User: Which surface of primosomal replication protein N, from a Burkholderiaceae bacterium, does this antibody Fv cover?

Target: MNQLRIRGKPVAKSALRYTPAGIAVLEASFAHEATVTEAAAERTLTFEFAAIALGAVAQALDREPLGKPMTLEGFIAPRTRRSTRLVMHITEFKITD

Starting antibody: VH: QVQLQQPGAELVKPGASVKLSCKASGYTFTSHYMHWVKQRPGRGLEWIGRIAPVIGTTAYNEKFKSKATLTVDKPSSTAYMALSSLTSADSAVYYCARLDFWVLIPPAYWGQGTTLTVSS VL: QAVVTQESALTTSPGETVTLTCRSSTGAITEDHDPNWVQEKPDHLFTGLIGGTSNRFPGVPARFSGSLIGDKAALTITGGQTEDEAIYFCALDYGTHVVFGGGTKLTVL

The predicted pose of the binder on its target:
Amino acid sequence: MNQLRIRGKPVAKSALRYTPAGIAVLEASFAHEATVTEAAAERTLTFEFAAIALGAVAQALDREPLGKPMTLEGFIAPRTRRSTRLVMHITEFKITD
Amino acid sequence: QVQLQQPGAELVKPGASVKLSCKASGYTFTSHYMHWVKQRPGRGLEWIGRIAPVIGTTAYNEKFKSKATLTVDKPSSTAYMALSSLTSADSAVYYCARLDFWVLIPPAYWGQGTTLTVSS
Amino acid sequence: QAVVTQESALTTSPGETVTLTCRSSTGAITEDHDPNWVQEKPDHLFTGLIGGTSNRFPGVPARFSGSLIGDKAALTITGGQTEDEAIYFCALDYGTHVVFGGGTKLTVL
Repeated sequence: MNQLRIRGKPVAKSALRYTPAGIAVLEASFAHEATVTEAAAERTLTFEFAAIALGAVAQALDREPLGKPMTLEGFIAPRTRRSTRLVMHITEFKITD
Repeated sequence: QVQLQQPGAELVKPGASVKLSCKASGYTFTSHYMHWVKQRPGRGLEWIGRIAPVIGTTAYNEKFKSKATLTVDKPSSTAYMALSSLTSADSAVYYCARLDFWVLIPPAYWGQGTTLTVSS
Repeated sequence: QAVVTQESALTTSPGETVTLTCRSSTGAITEDHDPNWVQEKPDHLFTGLIGGTSNRFPGVPARFSGSLIGDKAALTITGGQTEDEAIYFCALDYGTHVVFGGGTKLTVL
């Protein structure tokens, strides 16, 4: 099982690019803020995370305005095959009001 | 053409504050981080921080957290860096730069720098 | 905080190949650091050359190339020219912050 659901605001994005096979790729940074409970204590998390989208999701995300809250779904993976840096692969998103 | 326009020089007294400007044109200002860099002779380049213009989120070099404050004005596509409690150590050239450190590789662009002189 | 180290100075001659290196105090430089190379000429003229290890920006002469060599990032100038006399900085992205190297002064004869 590798499923991630997180809320964030897109704060920066790449231009769309395409793989040799013609698959759209978009990279973006998201700002995240949440209050969580861990070991019976509340903790406020504030951080940015990197995400990538492929195919139709990349094209759809590219059309959305930056700065608006989104709920993101997808999975976590290394940035590249040899990377120790993790990124979120977005498979689905919804604009959150 | 992407351009980052900075004033050429600023002269200020010790203890004062200054707000340095960087006007961007030729690209979508709100889609890219803006970085600020300090250059002193013999000390190379020091990264001060970056700002995401769309919502104003920032990241700072720990060395500059109490010295620098990054802001933007989205309508004018202008980034600002405020420097407080100025001393002679703050005399330097300050650059704004659009730098992207992602797998996607757009060109980097640099302003021509503002020379700040802190002098009694 | 990481320290990024470059040769302080190098000398070459027109037509020769020279390689500038960039090293991280935290260990091997990888593509995740997105090594960037920037050229400084008088008076404070900064020109981006290479991003993402090896990707030459538009308008940058083909004699400039970027790579990873062992644990270091490298900028190679193949067939250097007199106008390549400049200071060259590398920059590495560590995720939450960016670190510049100290710069290499390249003298061309």

Model: The heavy chain covers strands bearing target Val11, Glu27 and Glu48, while the light chain meets the loop around target Arg79 and Arg85. Numbering is sequential along each chain. All structures and binding changes here are computed, with no measurement to confirm them. Each variant is compared with the baseline, the best design so far.

User: Heavy Tyr33 touches target Ala12 and hydrogen-bonds to Ser29 and Glu48. Light Asp32 bonds with target Arg79, Ser83 and Arg85. Is heavy Tyr33Trp with light Asp32Asn expected to enhance or reduce affinity?

Model: It is expected to reduce it sharply. No reliable pose emerges. Losing tyrosine's hydroxyl or aspartate's charge could each be responsible.

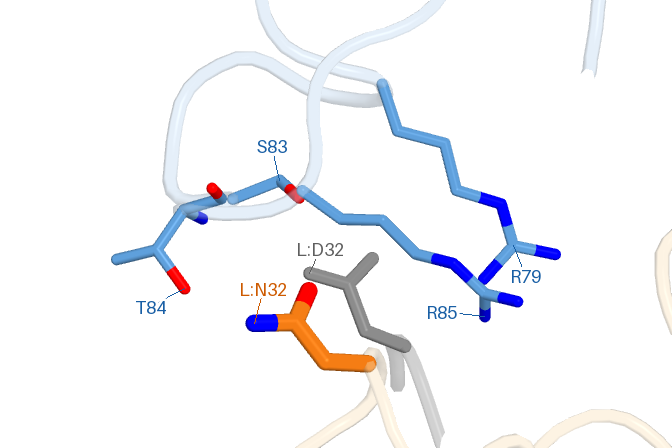
Light Asp32Asn, overlaid on the earlier pose, near target Arg79, Ser83 and Arg85, with the old side chain gray, the new orange and the target blue. In every panel, a dashed line is a polar contact in that particular model; the text goes by what most predictions agree on, which may be fewer bonds.

User: Heavy Ile55 rests on target Lys9 and Val11. Does predicted binding survive Ile55Gly intact?

Model: No, it weakens greatly, and the antibody cannot be placed with confidence. Glycine probably leaves this hydrophobic patch uncovered.

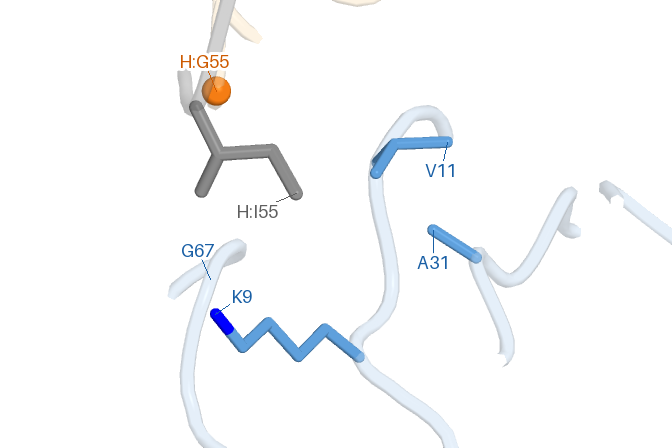
Heavy Ile55Gly near target Lys9 and Val11.

User: Heavy Val103 lies against target Glu27 and bonds to it through the backbone. Would you expect Val103Ile to destabilise the complex?

Model: No, the complex is likely stabilised. Isoleucine touches both target Glu27 and Arg79, so its extra carbon probably fills space between them. This becomes the baseline.

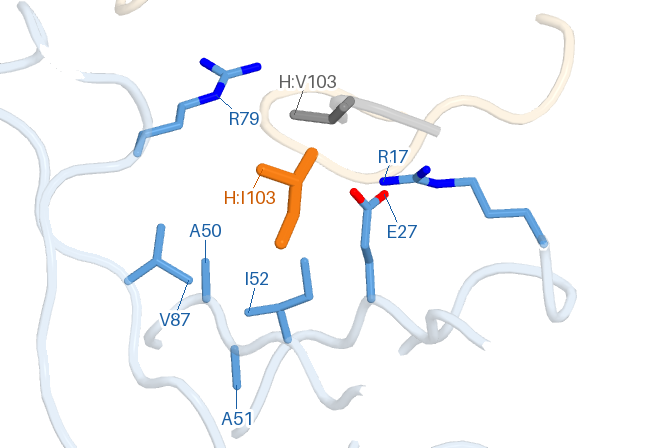
Heavy Val103Ile near target Glu27 and Arg79.

User: Heavy Arg50 forms a salt bridge with target Glu48, and light Asp32 hydrogen-bonds along target Ser83 to Arg85. In the model, does heavy Arg50Asp with light Asp32Leu tighten or loosen the complex?

Model: It loosens the modelled complex severely, leaving no dependable pose. Aspartate may repel target Glu48, and leucine's side chain cannot hydrogen-bond.

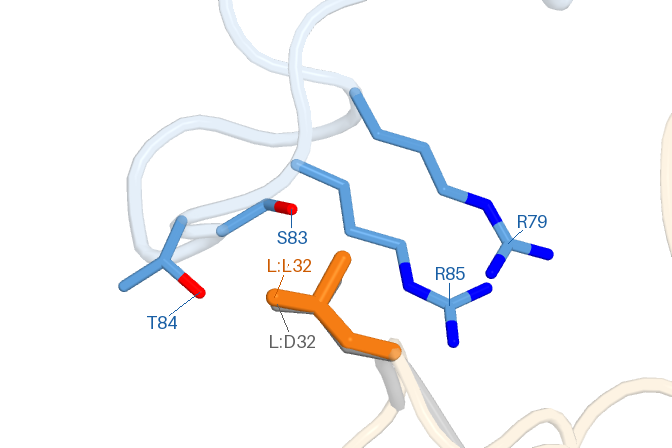
Light Asp32Leu, overlaid on the earlier pose, near target Ser83, Thr84 and Arg85.

User: Heavy Ser31 shares a backbone hydrogen bond with target Lys13. Should Ser31Pro raise or lower affinity?

Model: It is expected to lower it. Proline keeps that bond and reaches target Leu66, but heavy Val54 loses target Gly67 and heavy Ile55 loses target Lys9. The rigid ring may nudge the neighbouring loop.

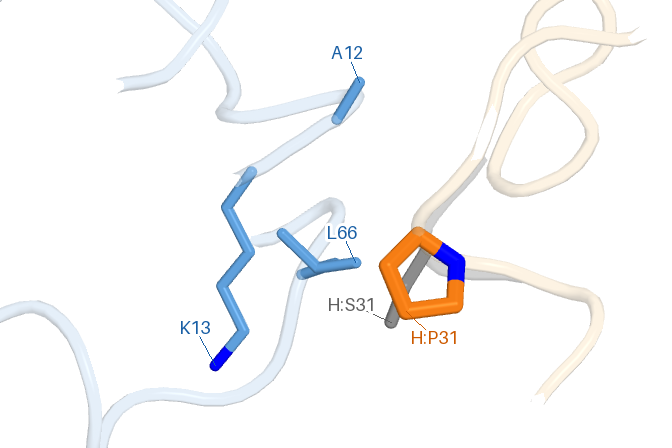
Heavy Ser31Pro near target Lys13 and Leu66.

User: Heavy Ile55 covers target Lys9 and Val11, and heavy Ile103 meets target Glu27 and Arg79. Does binding hold up under Ile55Thr with Ile103Phe?

Model: No, predicted binding drops steeply, with no trustworthy pose. Threonine may be too small and polar, or phenylalanine too bulky.

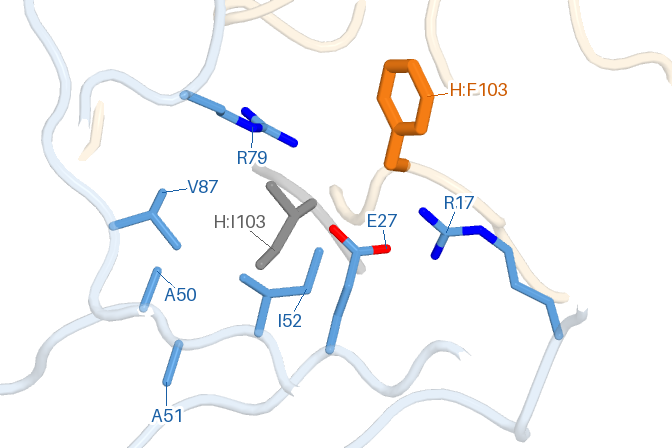
Heavy Ile103Phe near target Glu27 and Arg79.

User: Heavy Val54 contacts target Val11, Leu66 and Gly67. Would Val54Gly destabilise the complex?

Model: Yes, it is likely much less stable, and its arrangement becomes uncertain. As at heavy position 55, glycine probably removes needed hydrophobic cover and makes the loop floppier.

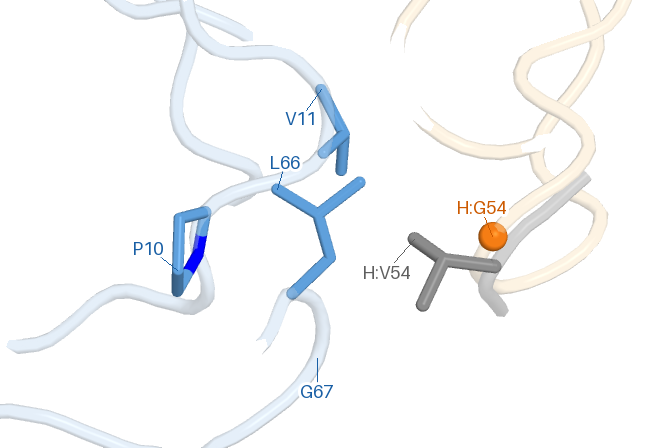
Heavy Val54Gly near target Val11, Leu66 and Gly67.

User: Heavy Thr57 hydrogen-bonds to target Glu48, while heavy Ile105 has no lasting target contact. Does Thr57Ile with Ile105Gln tighten or loosen the modelled complex?

Model: It tightens the modelled complex, and both swaps join the baseline. Heavy Ile57 leans on target Glu48 instead of bonding to it, and heavy Gln105 makes no stable contact. These contacts do not clearly explain the gain.

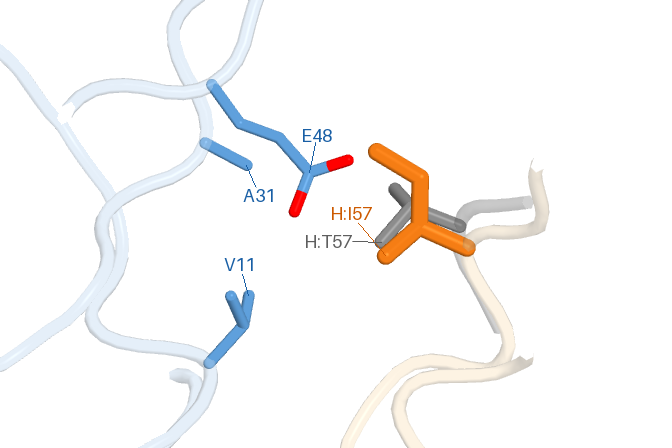
Heavy Thr57Ile near target Val11, Ala31 and Glu48.

User: Heavy Ile55 sits on target Lys9 and Val11, and heavy Phe101 has no consistent partner. Is Ile55Leu with Phe101Arg expected to enhance or reduce affinity?

Model: It is expected to enhance it, so both carry forward. Leucine adds target Gly67, and heavy Arg101 makes a backbone hydrogen bond to target Arg79, although heavy Tyr33 loses its bond to target Ser29. Either new contact could account for the gain.

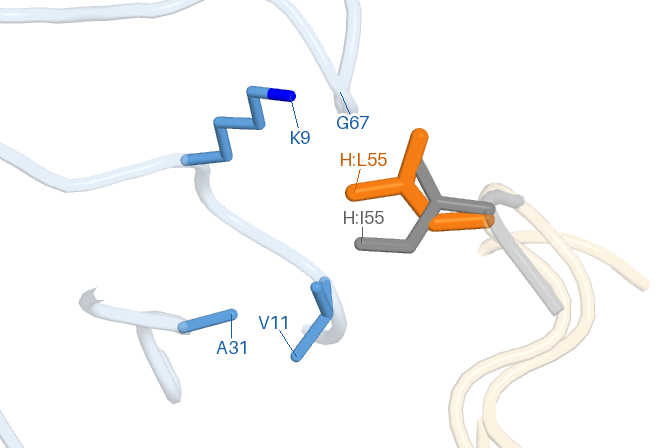
Heavy Ile55Leu near target Lys9, Val11 and Gly67.

User: Heavy Leu55 spans target Lys9, Val11 and Gly67, and heavy Ile103 holds target Glu27 and Arg79. Does binding survive Leu55Ile with Ile103His?

Model: No, it is predicted to weaken markedly. Isoleucine keeps only target Val11, histidine has no steady partner, and heavy Arg101 loses its bond. Earlier baselines tolerated heavy Ile55, so histidine is the likelier cause, though untested alone.

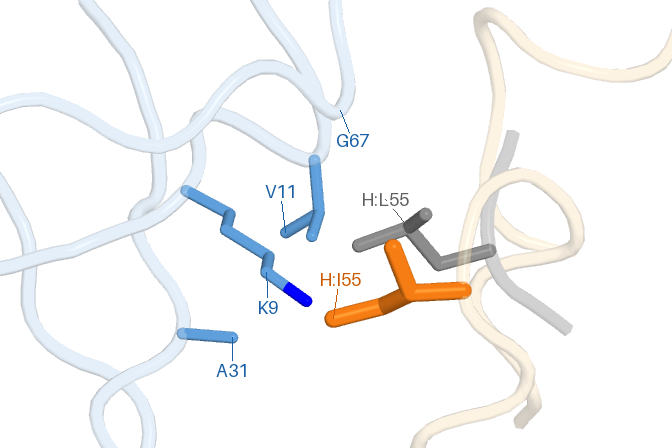
Heavy Leu55Ile near target Lys9, Val11 and Gly67.

User: Heavy Ala52 touches target Val11, and light Asp32 bonds to target Ser83, Thr84 and Arg85. Would you expect heavy Ala52Val with light Asp32Glu to destabilise the complex?

Model: Yes, probably by a wide margin. Valine still meets target Val11, but glutamate loses target Ser83, and light Asp93 loses its salt bridge to target Arg85. The longer acid may disturb this network, or valine may crowd its site.

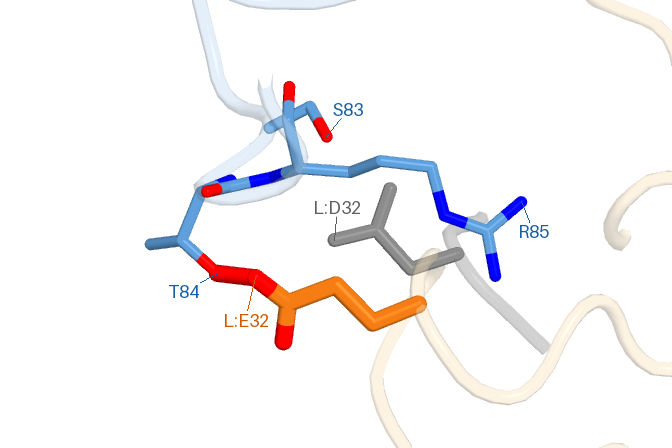
Light Asp32Glu near target Ser83, Thr84 and Arg85.

User: Heavy Arg50 pairs with target Glu48, and heavy Ala52 abuts target Val11. In the model, does Arg50Tyr with Ala52Phe tighten or loosen things?

Model: The modelled complex loosens greatly. The salt bridge disappears, phenylalanine lands on target Glu48, and the pose shifts, breaking heavy Ser31's bond to target Lys13. Lost charge and added bulk may both contribute.

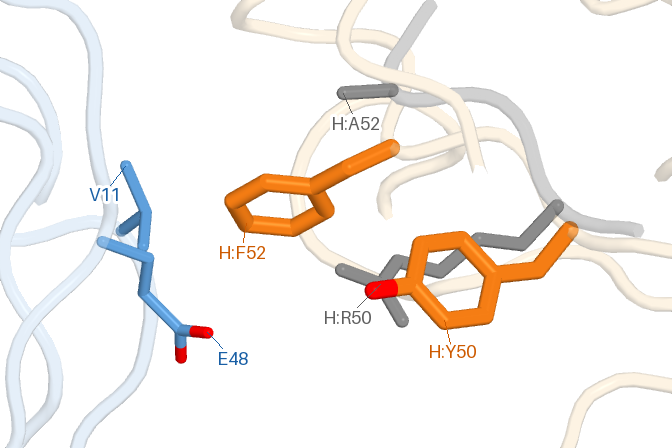
Heavy Arg50Tyr and Ala52Phe near target Val11 and Glu48, with the old binder overlaid on the new pose.

User: Heavy Ile57 now just grazes target Val11, Ala31 and Glu48, while heavy Ile103 contacts target Glu27 and Arg79. Should Ile57Gln with Ile103Leu raise or lower affinity?

Model: It is expected to lower it. Glutamine rests on target Ala31 and leucine keeps isoleucine's contacts, so the contacts offer no clear reason.

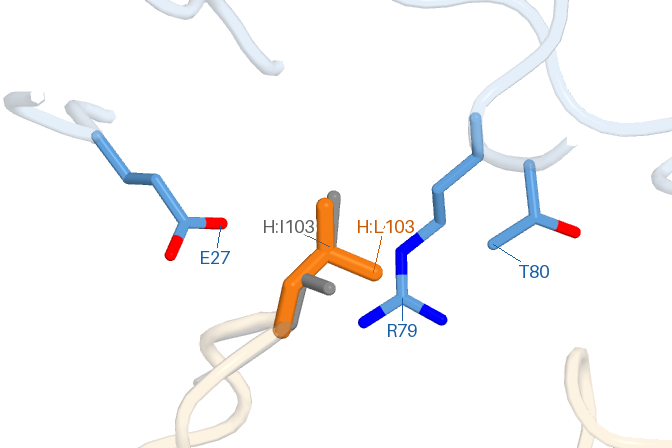
Heavy Ile103Leu near target Glu27 and Arg79.

User: Heavy Trp102 lies across target Ala12 to Ser14, Glu27 and Ala28, beside heavy Ile103 on target Glu27 and Arg79. Does binding come through Trp102Pro with Ile103Leu intact?

Model: No, predicted binding weakens. Proline only brushes the target, leucine keeps just target Glu27, and heavy Leu104 leaves target Arg17. Losing the broad ring plausibly hurts, with new salt bridges from light Asp34 perhaps softening the loss.

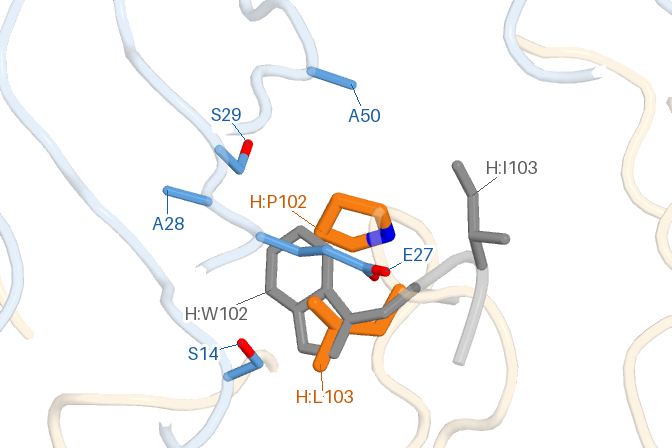
Heavy Trp102Pro and Ile103Leu near target Ser14, Glu27 and Ala28, with the old binder overlaid on the new pose.

User: Heavy Thr30 skims target Val11 and Leu66, and heavy Ile103 sits against target Glu27 and Arg79. Would Thr30Phe with Ile103Asp destabilise the complex?

Model: Yes, it is likely strongly destabilised. Phenylalanine remains peripheral, aspartate makes no lasting contact, and heavy Trp102 loses target Lys13 and Ser14. Repulsion between aspartate and target Glu27 is a plausible cause.

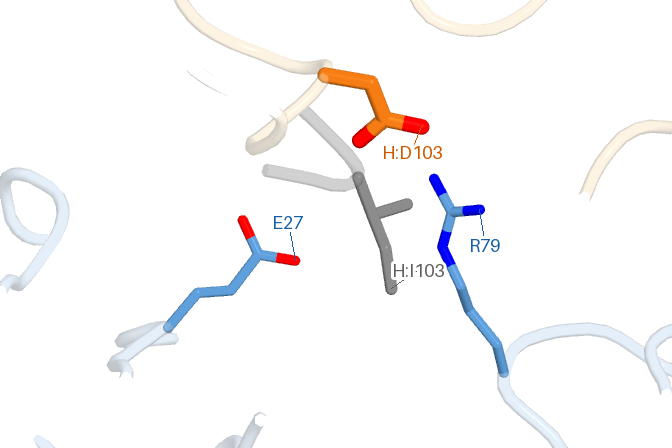
Heavy Ile103Asp near target Glu27 and Arg79.

User: Heavy Ile57 lightly touches target Val11, Ala31 and Glu48, and light Asp32 bonds along target Ser83 to Arg85. Does heavy Ile57Ala with light Asp32Tyr tighten or loosen the modelled complex?

Model: It loosens considerably in the model. Alanine only grazes target Glu48, and tyrosine leans on target Arg85 with none of aspartate's hydrogen bonds. Losing those probably matters more, though the swaps are not separated.

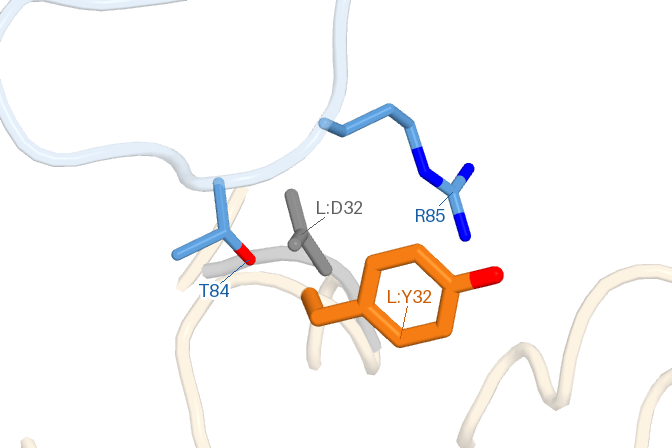
Light Asp32Tyr near target Thr84 and Arg85, with the old binder overlaid on the new pose.

User: Which design comes out best?

Model: The one carrying heavy Ile55Leu, Thr57Ile, Phe101Arg, Val103Ile and Ile105Gln. It is predicted to bind far better than the start, with a confidently modelled interface.

Final antibody: VH: QVQLQQPGAELVKPGASVKLSCKASGYTFTSHYMHWVKQRPGRGLEWIGRIAPVLGITAYNEKFKSKATLTVDKPSSTAYMALSSLTSADSAVYYCARLDRWILQPPAYWGQGTTLTVSS VL: QAVVTQESALTTSPGETVTLTCRSSTGAITEDHDPNWVQEKPDHLFTGLIGGTSNRFPGVPARFSGSLIGDKAALTITGGQTEDEAIYFCALDYGTHVVFGGGTKLTVL

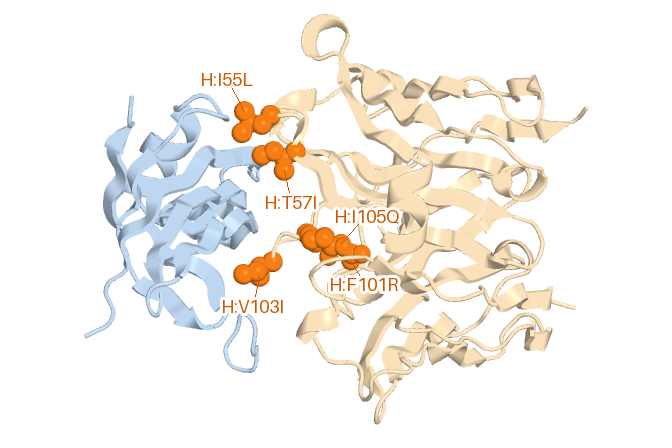
The final complex, with the target pale blue, the binder pale orange and changed side chains as orange spheres.

User: What does this target want from a binder?

Model: The predictions favor hydrophobic side chains at heavy 54 and 55 over target Val11, and isoleucine at heavy 103 between target Glu27 and Arg79. Single swaps support these choices.

Paired swaps suggest, less firmly, keeping heavy Ala52 small, heavy Trp102 broad, and heavy Tyr33 and Arg50 bonded to target Glu48. They also favor the short acid light Asp32 on the loop at target Ser83 to Arg85, where light Asp93 supplies a salt bridge.

The models argue against glycine at heavy 54 or 55 and proline at heavy 31. Aromatic or acidic residues at heavy 103, and every replacement tried for light Asp32, appear only in variants predicted to bind much more weakly, though always alongside another swap.